Interviewer: How does a small helical binder grip a site that mixes exposed hydrophobic side chains with charges and a loop of polar backbone? The target is a rhodanese-related sulfurtransferase.

Target sequence: MDGEISPSEVESLLETAEAPRIVDIRSPAAFRRGHIPGSENIPFDELPQRVESLAEADRIVTVCPHGQASVQAARLIGSYEGTDTARVESMHGGLTEWDGEFDTETTDATEGPDAPF

Starting minibinder: PSRAEKLARLRQLIRELKRYGARGAKRRFDEAFDLIIDMFVKFQDSEDVLAAMKEFSRIFNVFEELGDMGADDDNQ

The two are predicted to dock like this:
Amino acid sequence: MDGEISPSEVESLLETAEAPRIVDIRSPAAFRRGHIPGSENIPFDELPQRVESLAEADRIVTVCPHGQASVQAARLIGSYEGTDTARVESMHGGLTEWDGEFDTETTDATEGPDAPF
Amino acid sequence: PSRAEKLARLRQLIRELKRYGARGAKRRFDEAFDLIIDMFVKFQDSEDVLAAMKEFSRIFNVFEELGDMGADDDNQ
């Protein structure tokens, strides 16, 4: 399906020079608790204002927890004239099916060794 | 439907999501996304559309993290 890409395909692409820009549409708190290394956090409600930052990307992959909202984010990105030539895909199954590396940005000392999420 | 009618419908869907929670949430989110994308294409700099999107996004993030949007009618 042209609009979706599997987590295993994303993981493979990340090891190449042609890695896509990964746009994580979750809340900043969810992003800090864990995300795909190198991904960008653009929460869904900020996409209309921040989509211009994606204008020169050739390939964009949107991600969310279950792969449903990221389909809608991909539709929104593809509807913007500045990004209508990019290959915009949603990661099928979402982050819950991601088996690759996962970064955390937990800088708050009040969080324990493992945040619950 | 006019811009004002679409925005009013989106705000109505937001109120219903707050009132009914997970019951019927998937269908309401699906309609809300269609309205948002349509309004973004036509009204991309509208402050009132963006404000409604922000309110919608807070509700959506809660449901997404719980997985309720992945179920059919969010538990019968």

Designer: It has to cover the nonpolar surface while finding partners for the polar groups it buries. Every structure and binding effect discussed here is computed, and none is measured.

Interviewer: Each variant is compared with the baseline, the best design so far. What about N61S, in binder helix 3, where asparagine grazes target S27?

Designer: Predicted affinity is about the same. Serine makes no lasting contact, which suggests the original one contributes little.

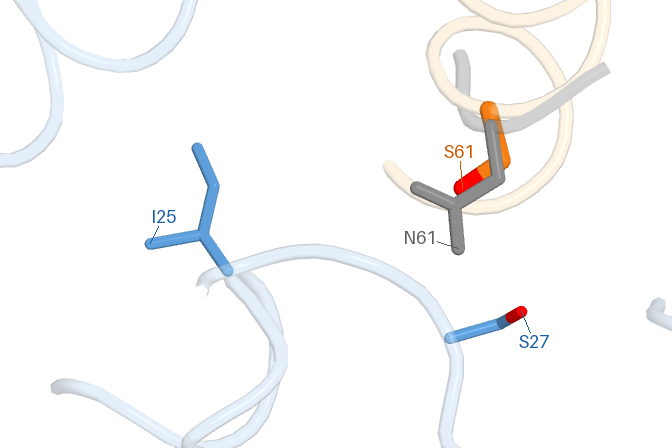
N61S near target I25 and S27, with the old side chain gray, the new one orange and target residues blue. Here and below, any dashes link polar atoms that lie close in one sampled model; the discussion ignores those that don't recur across predictions.

Interviewer: And D34R, F40Y and Q44V together? In binder helix 2, D34 forms a salt bridge with target R75, and F40 lies against target P48, L76 and Y80. Binder loop residue Q44 has no regular partner.

Designer: The combination is expected to hurt, and its placement is uncertain. Arginine may repel target R75, but no single substitution can be blamed.

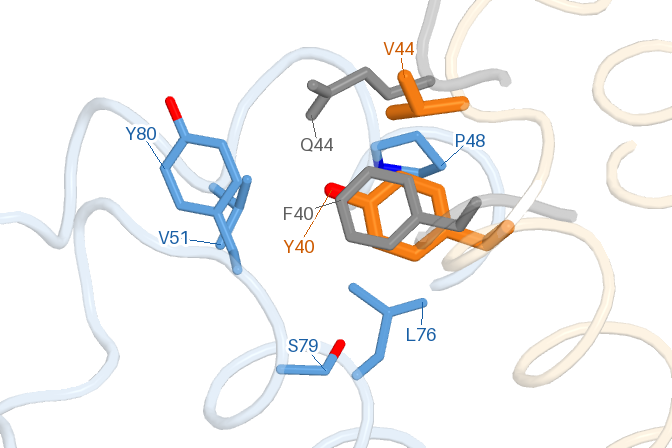
F40Y and Q44V with target P48, V51, L76, S79 and Y80.

Interviewer: What does S57R do, replacing a helix 3 serine that rests on target D45?

Designer: It is predicted to diminish binding. An arginine might seem a natural partner for aspartate, but no reliable pose emerges to explain the loss.

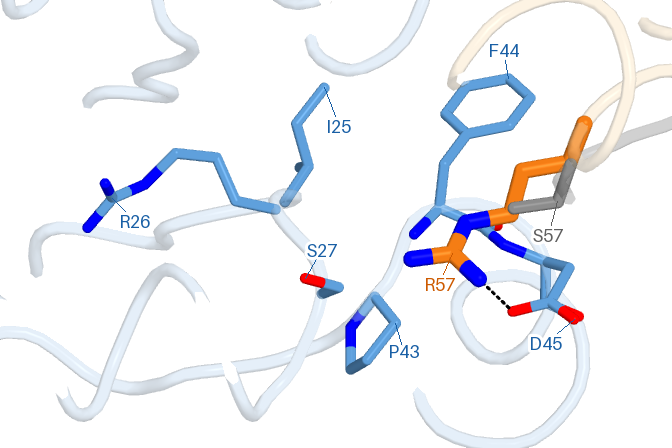
S57R with nearby target residues, including R26, F44 and D45.

Interviewer: How about I36M, where the helix 2 isoleucine touches target F44?

Designer: Predicted binding hardly changes. Methionine keeps that contact, and binder S57 now meets the same ring. Either hydrophobic side chain appears adequate in this design.

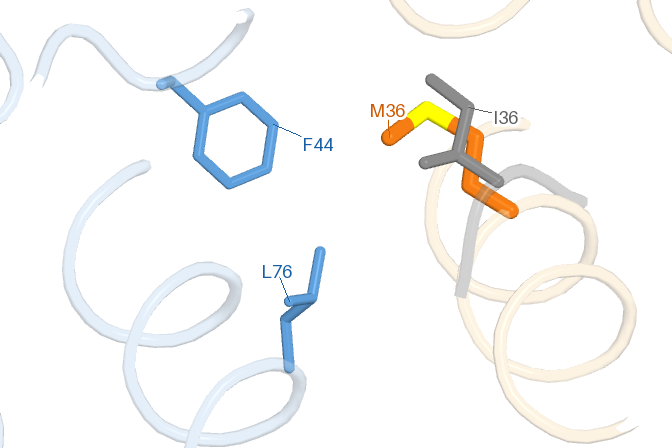
I36M beside target F44 and L76.

Interviewer: And F60W, in helix 3, where phenylalanine sits against target A69?

Designer: It is expected to make little difference. Tryptophan also reaches target I25 and C64, but the extra coverage apparently brings no net benefit. The starting design remains the baseline.

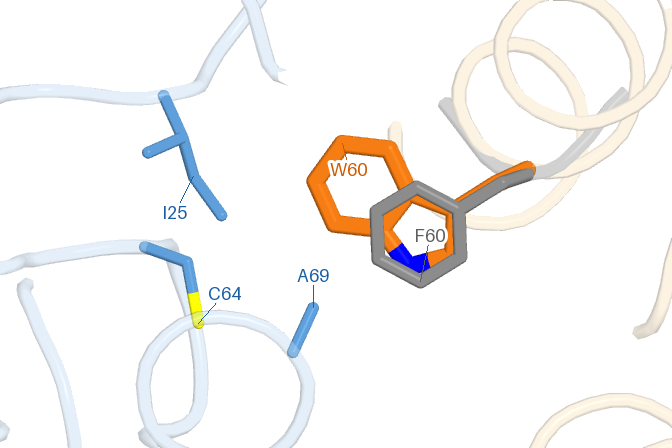
F60W with target I25, C64 and A69.

Interviewer: Suppose F60V changes that same position, alongside the loop substitutions F43R and M69Y. Binder F43 has no consistent contact, and M69 brushes target Q68.

Designer: Predicted affinity is far higher, and this becomes the baseline. The arginine finds no steady partner, valine only skims target A69, and tyrosine rests on target Q68. Binder S57 gains a hydrogen bond to target D45, and binder E64 gains one to the backbone of target A69. A smaller residue at 60 may let the helix settle closer, though this variant cannot separate the three effects.

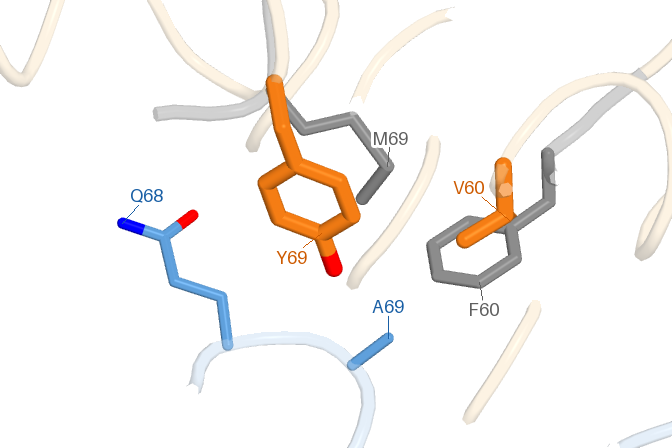
M69Y and F60V with target Q68 and A69.

Interviewer: What if Y69M returns that tyrosine on target Q68 to methionine?

Designer: That is predicted to boost binding further, so it carries forward. Methionine contacts target Q68 and A69, while binder E64 now touches target Q68 and hydrogen-bonds to its backbone. A flexible chain probably fits here more easily than a ring. The earlier gain therefore seems to belong to F43R, F60V or both.

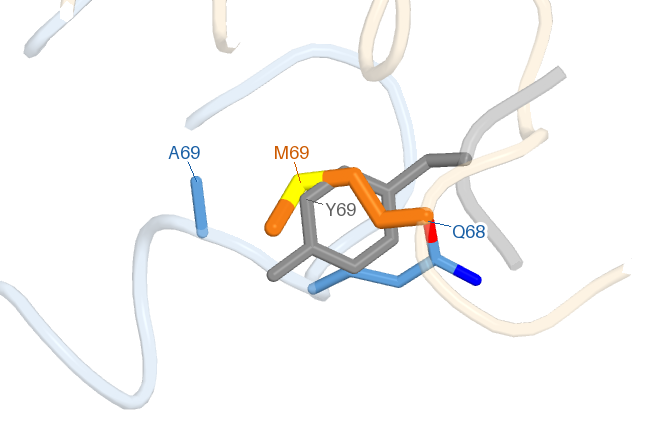
Y69M with target Q68 and A69.

Interviewer: Binder E64, in helix 3, now nestles against target C64, P65, H66, Q68 and A69, hydrogen-bonding to the backbone of the last three. What happens with E64R?

Designer: It is predicted to destabilize the complex severely. The binder shifts, leaving arginine just grazing target D45. Binder D30 gains a hydrogen bond to target Q72, but binder I36 and L50 lose their packing. The target loop likely offers backbone NH groups, which suit a carboxylate and cannot pair with arginine's donors.

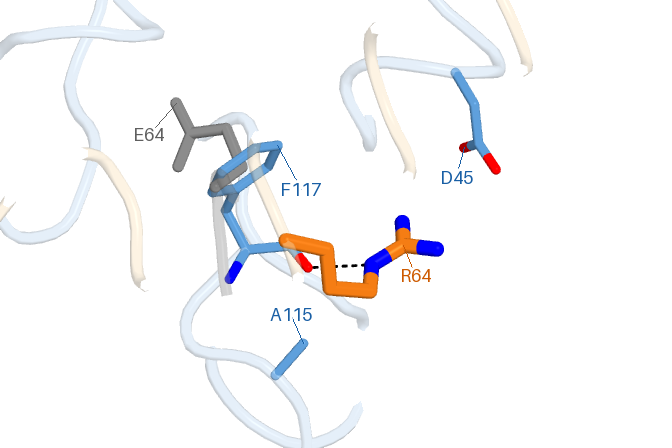
E64R, with the old binder laid onto the new pose, and target D45, A115 and F117.

Interviewer: And G70N, at a loop glycine in faint contact with target Q68?

Designer: Predicted affinity holds about level, and the baseline stays. Asparagine lies more fully against that glutamine, perhaps too peripherally to matter.

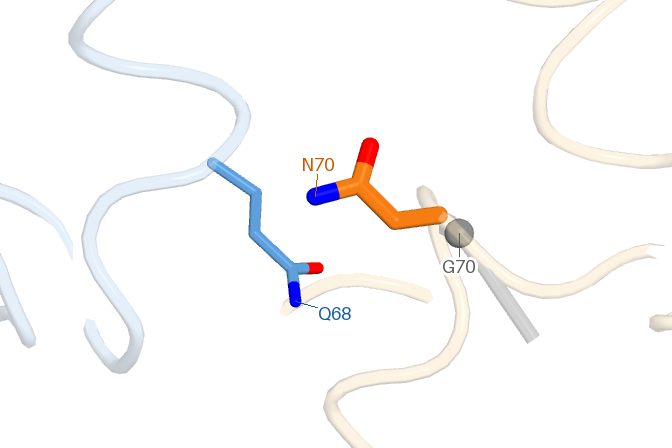
G70N beside target Q68.

Interviewer: What about E64M, exchanging the loop-bound glutamate for an uncharged chain of similar length?

Designer: It is expected to hurt a great deal. Methionine still touches target C64, P65 and A69, but the hydrogen bonds vanish. Binder I36 also loses target F44, and binder M53 loses target D45. Filling the space seems a poor substitute for pairing with the backbone.

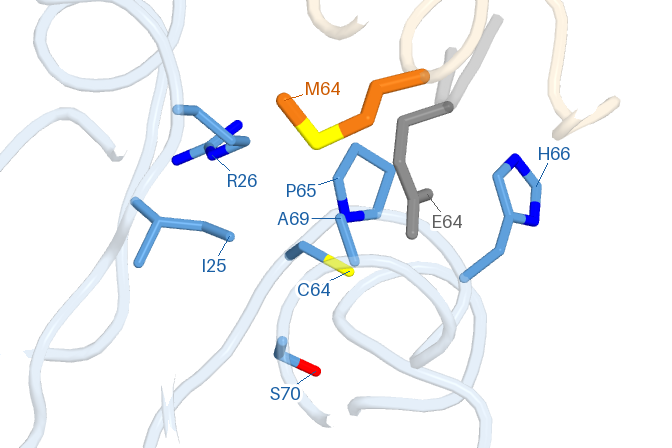
E64M with target residues including C64, P65, H66 and A69.

Interviewer: How does D30Q fare? That helix 2 aspartate only just reaches target Q72.

Designer: It is predicted to be roughly neutral and is not kept. Glutamine hydrogen-bonds to target Q72, binder M53 meets target F44, and the backbone of binder G70 bonds to target Q68. Exposed hydrogen bonds may merely replace those made with water.

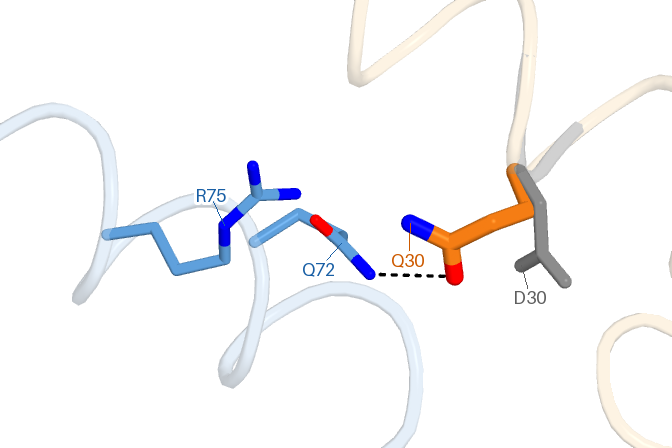
D30Q with target Q72 and R75.

Interviewer: What does I36M do on the present baseline, where isoleucine still touches target F44?

Designer: This time predicted affinity is far lower. Methionine keeps the contact, but binder L50 and M53 both lose target P48, and M53 also loses target D45. Perhaps this interface has less freedom to accommodate a new shape, so tolerance in one design need not transfer to another.

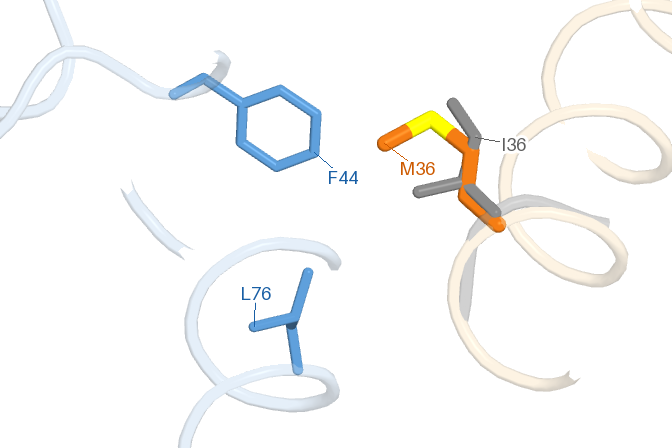
I36M with target F44 and L76.

Interviewer: And E64A, trimming away the carboxylate that meets the target loop?

Designer: It is predicted to diminish binding, though less than arginine or methionine. Alanine touches target P65 and keeps its own backbone hydrogen bond to target H66. The longer replacements lose that bond, which may explain the milder cost here.

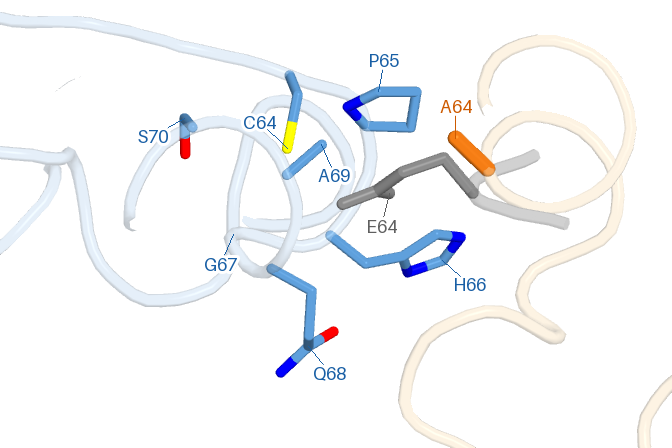
E64A with target residues C64 through S70.

Interviewer: The binder has its own D45, in a loop glancing off target P48. What about D45I?

Designer: It is predicted to stabilize the complex and joins the baseline. Isoleucine still only brushes that proline, while binder L50 loses target P48 and binder K54 loosens from target D45. The contacts don't explain the gain, although removing a charge near an acidic target could contribute.

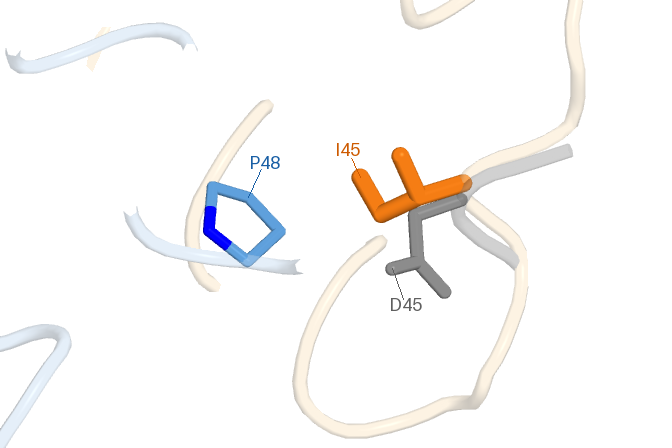
Binder D45I beside target P48.

Interviewer: Take S57W, E64N and G70T together. The serine hydrogen-bonds to target D45, the glutamate holds the target loop, and the glycine skims target Q68.

Designer: They are expected to hurt. Tryptophan spreads over target I25, F44, D45 and A69, but asparagine touches only target P65, and neither threonine nor binder M69 keeps a steady contact. The lost hydrogen bonds plausibly outweigh the added packing.

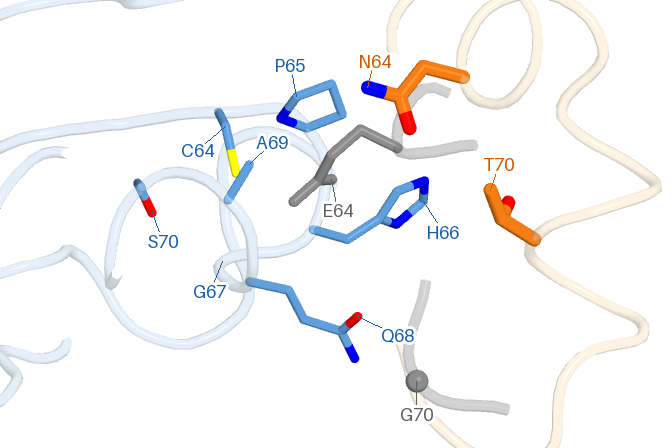
E64N and G70T with target residues C64 through S70.

Interviewer: What about F40Y, K54Y and E64W? The phenylalanine covers target P48, V51, L76 and Y80, the helix 3 lysine grazes target D45, and the glutamate has its loop bonds.

Designer: Predicted affinity is much lower. The binder moves, its Y40 retains only target P48 and L76, and its Y54 remains marginal. Tryptophan contacts target I25, R26, C64, P65 and A69 without hydrogen bonds, and binder M69 disengages. Losing glutamate is a likely cause, though the tyrosines may contribute.

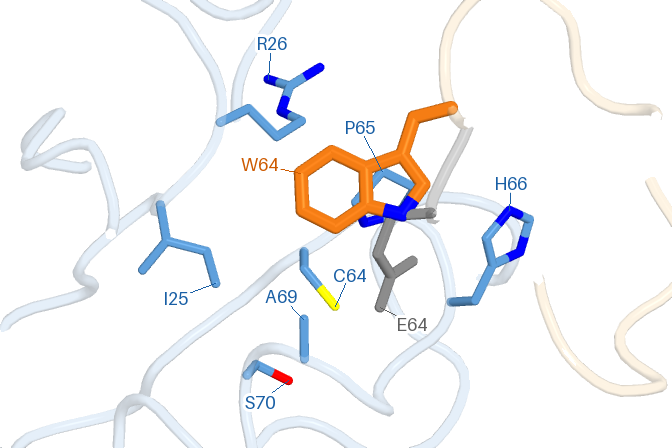
E64W with target residues including I25, R26, C64, P65 and A69.

Interviewer: And E64W, replacing that same glutamate, with F33L and I37H in helix 2? The phenylalanine meets target F44 and Q72, and the isoleucine meets target R75 and L76.

Designer: This set is predicted to destabilize the complex greatly. Leucine and histidine keep those partners, with leucine adding target A69. Tryptophan again makes no loop hydrogen bonds, binder M69 lets go, and binder F40 loses target V51. The missing carboxylate is the shared suspect, although it is not isolated here.

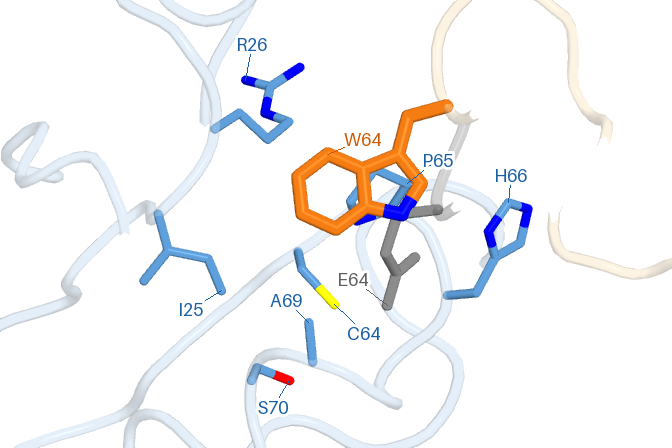
E64W with target residues including C64, P65, H66 and S70.

Interviewer: Which design ranks highest overall?

Designer: The one carrying F43R, D45I and F60V, whose predicted affinity is far higher than the starting design's and whose interface is confidently modelled.

Its sequence: PSRAEKLARLRQLIRELKRYGARGAKRRFDEAFDLIIDMFVKRQISEDVLAAMKEFSRIVNVFEELGDMGADDDNQ

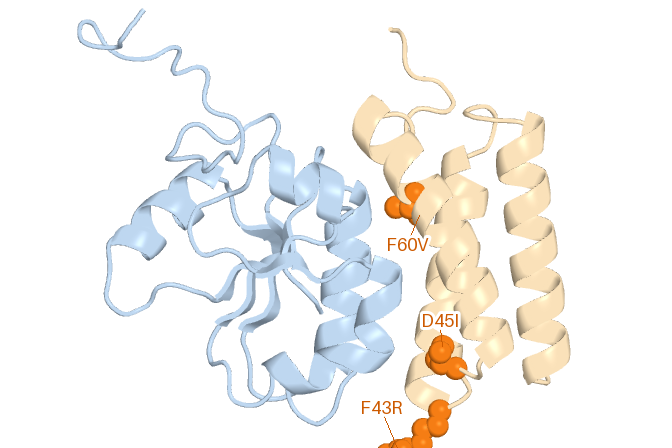
The final complex, with the target pale blue, the binder pale orange and side chains that differ from the start as orange spheres.

Interviewer: So what does this target want from a binder?

Designer: Above all, the predictions favor glutamate at binder position 64, bonding to the backbone of target H66, Q68 and A69. Nearby, they prefer methionine to tyrosine at binder position 69.

The favored design lays hydrophobic F33, I36, I37, F40, L50 and M53 across the patch around target F44, P48 and L76. Binder D34 pairs with target R75, and binder S57 hydrogen-bonds to target D45. Several of these roles rest on modelled contacts alone. Valine at binder position 60 and arginine at 43 are favored as a pair, and isoleucine is favored over aspartate at 45.

The predictions argue against replacing binder E64, putting arginine at 57, or using methionine at 36 in this interface. Extra contacts alone are not expected to help reliably, especially when they cost the hydrogen bonds to the target loop.